# Side-chain choices in a minibinder for a phage tail-like protein

The target is a phage tail-like protein from Crossiella.

Target sequence: MPSYRFRVAVEGDVMAFVRVTGLQTGREPIGARRHNVDFTLTRGVCAARGELWNWLGSAWGDRVAERDLAISLTNDPGPELLVTWRVRSAYPTRIAAPSFDTRHDQVAIAELTMCAESMSVEYH

Starting binder sequence: MTEKERELAKRIYEELKKKLEEKIKKEDLTDKEIHEVADKLIEEIMKQATEKEKKDPNSPYSKAAFGLQFFVVQYIAEREEKKNQ

Co-folded model of the target and the binder:
């Protein structure tokens, strides 16, 4: 069983991932882009047919809602939060599935890339 | 996106999805092969985009590419669920 040490919360709905990369502060905007934080969530799960899954799918459409995320590193095995990255106005830009899915009530995600306006960090 | 850009994104997406579905049906692709075909289709359509459009996640090409990627994730999840019934 993968250790899902990164809890990703969006308005009370939660995804869980093994790894997060690309969360860095102080990056300069590239050109006129408002969304200058790019990050990737690796090996995770999302509840099937829920609001969060529907939001991910809406990103290619004409009215993607940008959302604030709380991405928290948790201790293993407990629910204690160690570090939280608060990510502002994010939406997904890339998604990939693994070769197979091990759960019926969840969708497995190999990689989920998002862009966001800003990010801050909180140590607990 | 403008209305014209939204219409272009939908057109590109539908073309990519149709090509992928036809290849899946004809060749009985594995999950890995479905990913590979989708990536190749996206790569080919991106040749029609400008460098600015390729880098802009909100360009019609980028939106259609995400749409196909999302379709693949959903398709594979549903197919694997059926195998386990």
């Amino acid at each position: 069983m993968p250790s899902y040490r990164f809890r990703v919360a969006v308005e009370g709905d939660v995804m869980a991932f093994v790894r997060v990369t690309g969360l860095q502060t102080g990056r300069e905007p590239i050109g006129a882009r408002r969304h200058n934080v790019d990050f990737t969530l690796t090996r995770g799960v999302c509840a099937a047919r829920g609001e969060l899954w529907n939001w991910l799918g809406s990103a290619w459409g004409d009215r993607v809602a940008e959302r604030d995320l709380a991405i928290s590193l948790t201790n293993d095995p407990g629910p204690e939060l160690l570090v939280t990255w608060r990510v502002r106005s994010a939406y997904p830009t890339r998604i990939a599935a693994p070769s197979f899915d091990t759960r019926h009530d969840q969708v497995a995600i190999a990689e989920l890339t998002m862009c966001a306006e800003s990010m801050s960090v909180e140590y607990h | 996106m403008t209305e014209k850009e939204r219409e272009l994104a939908k057109r590109i997406y539908e073309e990519l999805k149709k090509k992928l579905e036809e290849k899946i049906k004809k060749e009985d692709l594995t999950d890995k092969e479905i990913h590979e075909v989708a990536d190749k289709l996206i790569e080919e359509i991106m040749k029609q985009a400008t460098e600015k459009e390729k880098k802009d996640p909100n360009s019609p090409y980028s939106k259609a590419a995400f749409g196909l990627q999302f379709f693949v994730v959903q398709y594979i999840a549903e197919r694997e669920e059926k195998k386990n019934q």

Every structure and binding outcome here is a computer prediction rather than a measurement.

## The rim and helix 2

Trial 1. Binder N84, at the end of helix 4, grazes target D101. Is binding impaired by N84S?

Prediction: No, it is preserved. Serine brushes target H104 instead, and such glancing contacts probably contribute little. The starting sequence remains the working design.

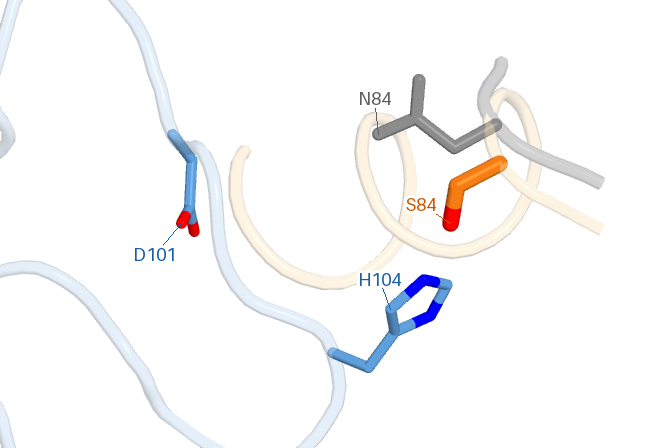
N84S beside target D101 and H104, with the old side chain gray, the new one orange and target residues blue. Each close-up shows one of several predicted models, with close polar atoms joined by dashes; the discussion ignores those that don't recur across predictions.

Trial 2. In helix 1, binder R6 forms a salt bridge with target D62. Does R6N make this a better binder?

Prediction: No, it is about the same. Asparagine still touches D62, but the salt bridge disappears, as does a hydrogen bond from binder H35. Neither seems essential.

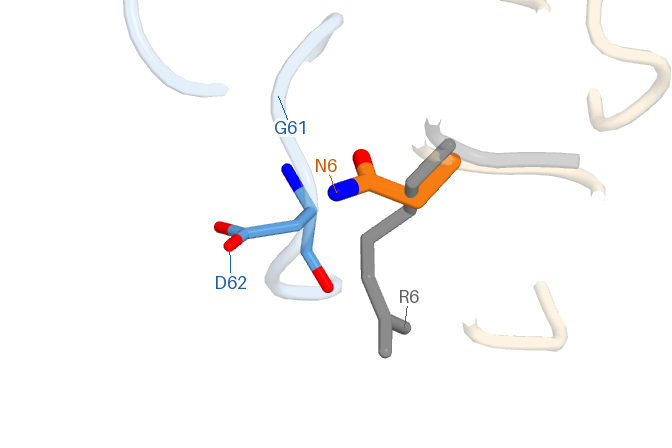
R6N with target G61 and D62.

Trial 3. In helix 2, binder H35 rests on target A97 and hydrogen-bonds to its backbone. Would you keep the H35Y variant or drop it?

Prediction: Drop it; binding suffers. The variant cannot be placed reliably on the target, possibly because tyrosine's larger ring does not fit here.

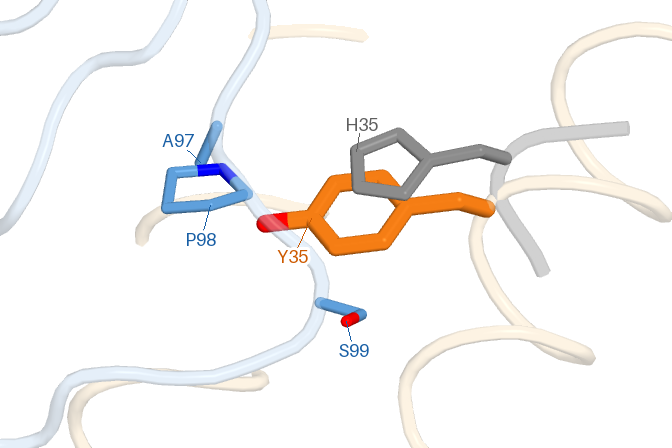
H35Y with target A97, P98 and S99.

## Helix 4 and the patch around target W60

Trial 4. In helix 4, binder Q69 lies against target I95 and hydrogen-bonds to its backbone. Is Q69L a better binder, a worse one, or equivalent?

Prediction: A better binder, and now the working design. Leucine only skims target R94 and I95, while binder H35 gains contact with target A96 and some packing elsewhere is lost. These contacts do not readily explain the gain.

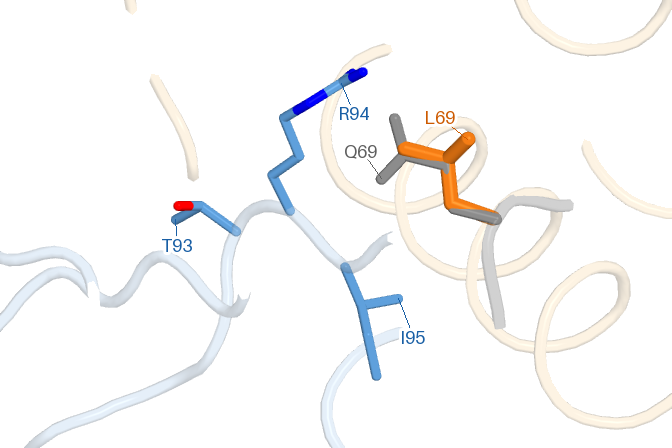
Q69L with target T93, R94 and I95.

Trial 5. Binder K63, also in helix 4, leans on target W60 and hydrogen-bonds to the backbone of target A59. Does K63R make the association less stable?

Prediction: No, it becomes more stable, and the mutation is carried forward. Arginine keeps the same partners, while binder N58 loses its hydrogen bond to target Y91. Arginine's flat guanidinium group may suit the tryptophan ring and nearby carbonyls better than lysine's amine.

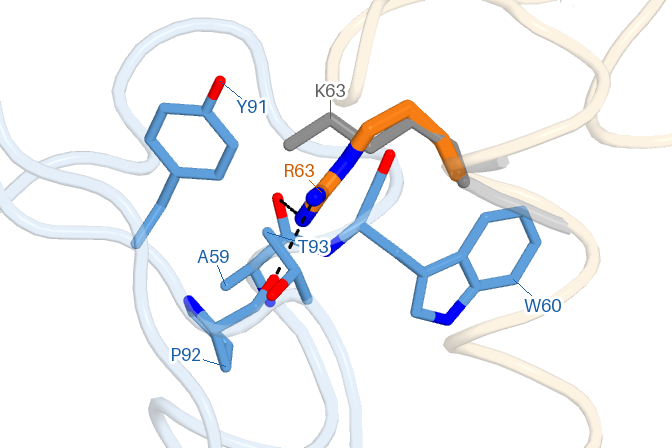
K63R with target A59, W60, Y91, P92 and T93.

Trial 6. Binder F66 sits between target W60 and the strand from P92 to I95. Would F66V tighten or loosen the grip on the target?

Prediction: Loosen it greatly. No dependable bound arrangement emerges. Valine is probably too short to span the surface that the aromatic ring covers.

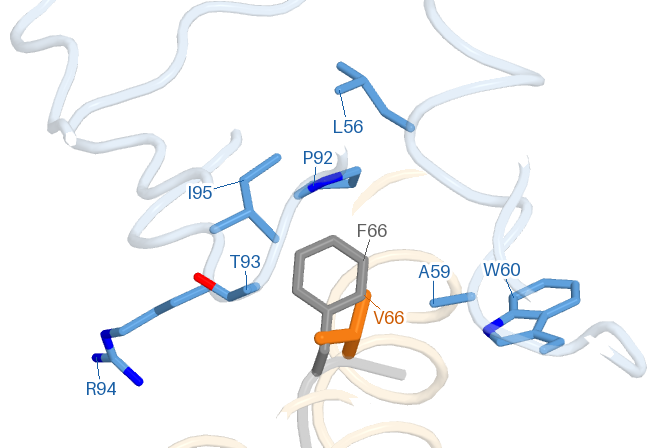
F66V with target L56, A59, W60 and P92 through I95.

Trial 7. From helix 1, binder Y13 presses against target W60. Is binding impaired by Y13G?

Prediction: Yes, severely. Glycine hardly reaches W60, and binder R63 stops packing against that ring too. New contacts with target D62 and Y91 do not compensate. Uncovering the tryptophan is the likely cost, and glycine may also destabilize the helix.

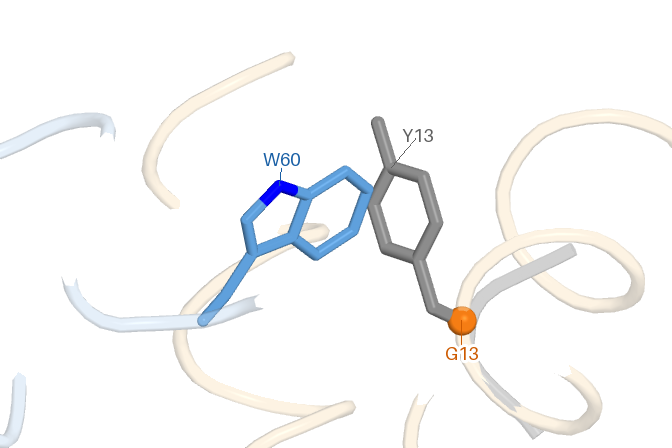
Y13G with target W60.

## The flanking helices and the loop

Trial 8. Binder H35 now touches target A96 and A97, with its backbone hydrogen bond to A97 intact. Does H35A make this a better binder?

Prediction: No, it is much the same, and histidine stays. Alanine makes no lasting target contact, while binder V73 picks up target W53. Taken with H35Y, this suggests that the position tolerates losing bulk better than gaining it.

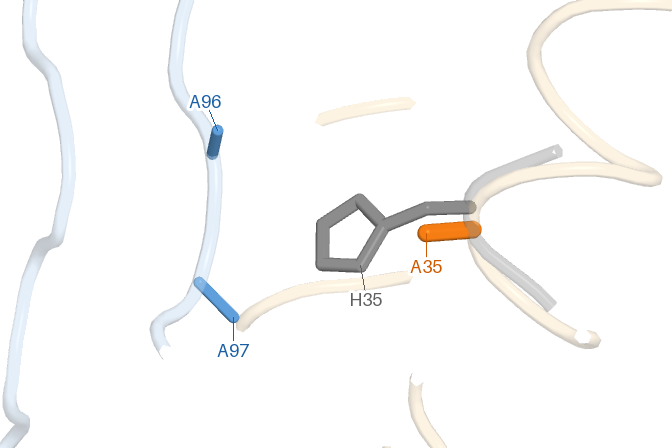
H35A with target A96 and A97.

Trial 9. Binder N58, in the loop before helix 4, makes only faint contact with target Y91. Would you keep the N58K variant or drop it?

Prediction: Keep it; binding improves, and the working design takes it up. Lysine lies along Y91 and forms a salt bridge with target E66, while binder P57 meets target C115. A long side chain with a positive tip plausibly suits these aromatic and acidic neighbors together.

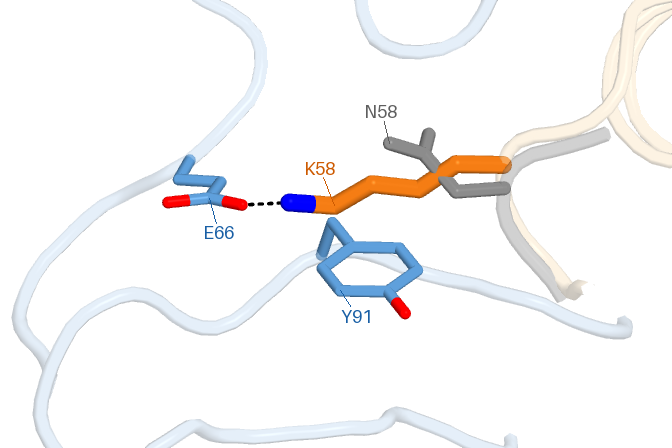
N58K with target E66 and Y91.

Trial 10. Binder A9, a helical turn from Y13, also touches target W60. How would you rate A9T: better, worse or equivalent?

Prediction: Better, so it joins the working design. Threonine stays against W60, binder K58 adds packing with target E66, and binder F66 regains target L56. The slightly larger side chain may seat this region more snugly.

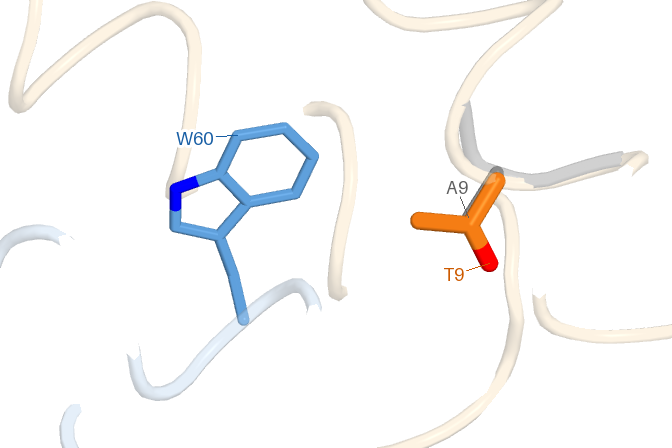
A9T with target W60.

## Helix 4 and the loop along the target's strands

Trial 11. Binder L69 now rests against target R94. Does the reversion L69Q make the association less stable?

Prediction: No, stability is about the same, and leucine is retained. Glutamine touches R94 and restores the backbone hydrogen bond to target I95, but binder D39 loses its salt bridge to R94 and some packing goes. These changes may cancel, and leucine's earlier advantage seems to depend on context.

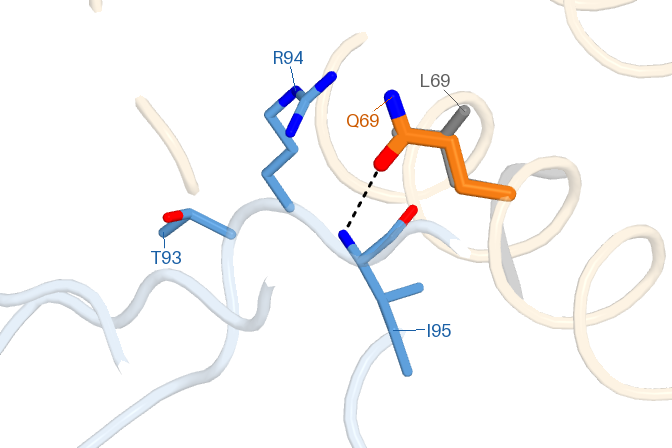
L69Q with target T93, R94 and I95.

Trial 12. Binder F70 covers W53, L56 and G57 on a target helix. Would F70V tighten or loosen the grip?

Prediction: Loosen it. Valine reaches only W53, so the loss probably comes from burying less of that helix.

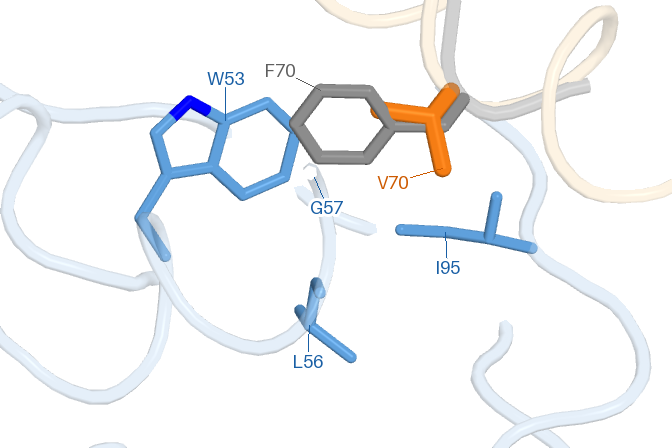
F70V with target W53, L56, G57 and I95.

Trial 13. Binder V73 nestles among target W53, I95, A96 and A97. Is binding impaired by V73L?

Prediction: Yes, it is impaired. Leucine trades A96 for target V107. Elsewhere, the target's R63 pairs with binder E3 but comes close to the like-charged binder R6. The longer side chain may shift a fit that is already snug.

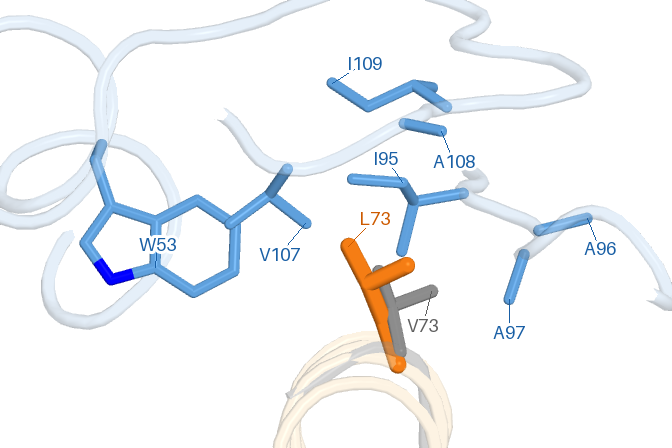
V73L with target W53, I95, A96, A97 and V107.

Trial 14. Farther along helix 4, binder E80 touches target D101. Does E80A make this a better binder?

Prediction: No, it makes little difference, and glutamate stays. Alanine contacts target T102 instead. Separating these acidic groups brings no evident benefit, perhaps because water already screens them.

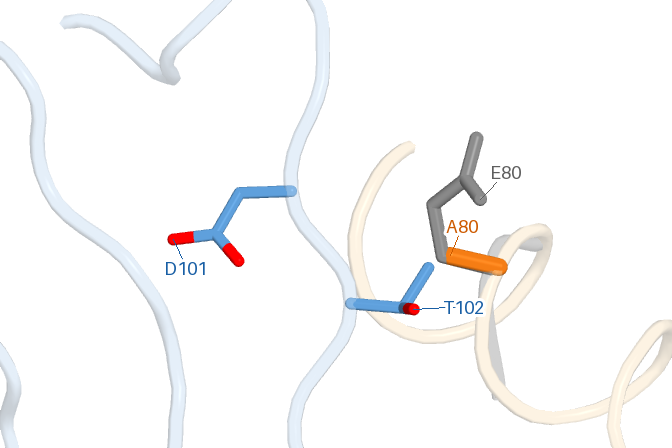
E80A with target D101 and T102.

Trial 15. In the binder's loop, P57 sits against target C115. Would you keep the P57L variant or drop it?

Prediction: Either way; binding hardly shifts, so proline remains. Leucine keeps C115 and adds target T93, but the extra packing may be offset by losing proline's rigidity.

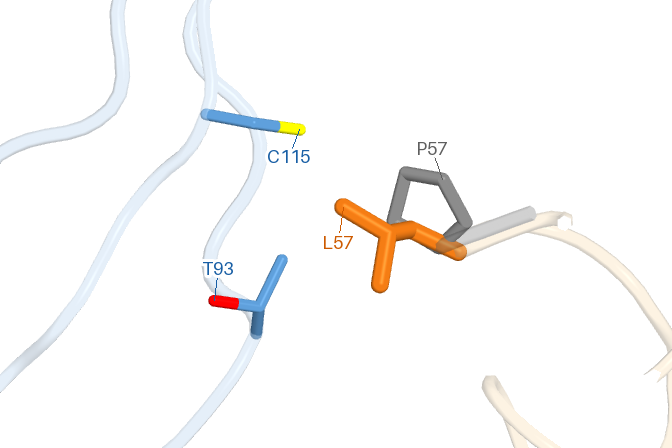
P57L with target T93 and C115.

Trial 16. Binder L69 still lies against target R94. Is L69I better, worse or equivalent?

Prediction: Far worse. The modelled complex is too uncertain to supply contacts. Leucine and glutamine are both accepted here, so isoleucine's branch next to the backbone may crowd the target strand or strain the binder's helix.

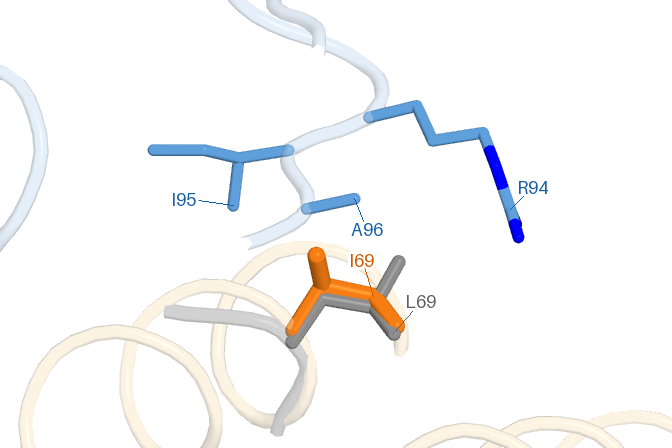
L69I, overlaid on the working design's pose, with target R94, I95 and A96.

Trial 17. Binder F66 spans target L56, W60 and P92 through I95. Does F66A make the association less stable?

Prediction: Yes, much less stable. As with valine, no trustworthy placement is found, which suggests that the ring anchors the interface.

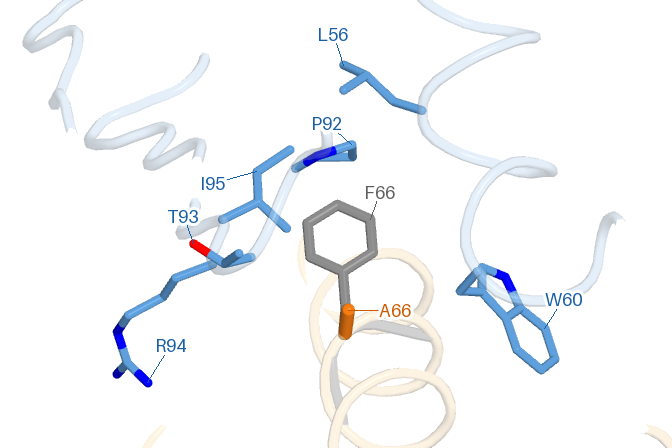
F66A, overlaid on the working design's pose, with target L56, W60 and P92 through I95.

## The whole interface

The best design of the series is A9T/N58K/K63R/Q69L. It is predicted to bind far better than the start, and its interface is modelled with confidence.

Final binder sequence: MTEKERELTKRIYEELKKKLEEKIKKEDLTDKEIHEVADKLIEEIMKQATEKEKKDPKSPYSRAAFGLLFFVVQYIAEREEKKNQ

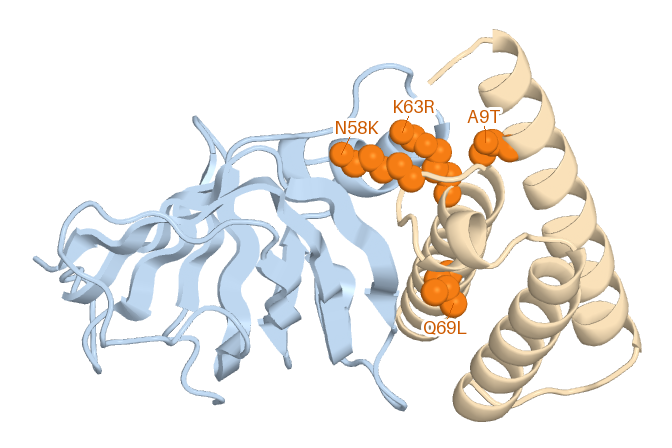
The final complex, with the target pale blue, the binder pale orange and side chains that differ from the start as orange spheres.

The predictions favor an aromatic core, with binder F66 bridging target W60 and the P92–I95 strand, F70 covering target W53, L56 and G57, and Y13 against W60. Beside that core, they prefer compact valine to leucine at binder position 73. Position 69 takes leucine, with glutamine comparable once the other mutations are present.

Around the core, they favor binder T9 against target W60, and a long, positive K58 reaching target E66 and Y91. Arginine is preferred at binder position 63, where the final model has it lying on W60 and hydrogen-bonding to the backbone of target A59, W60 and D62. Binder positions 6, 57, 80 and 84 are indifferent to the substitutions tried.

The predictions argue against shrinking the binder's aromatics at 13, 66 or 70, adding bulk at 35 or 73, and placing β-branched isoleucine at 69.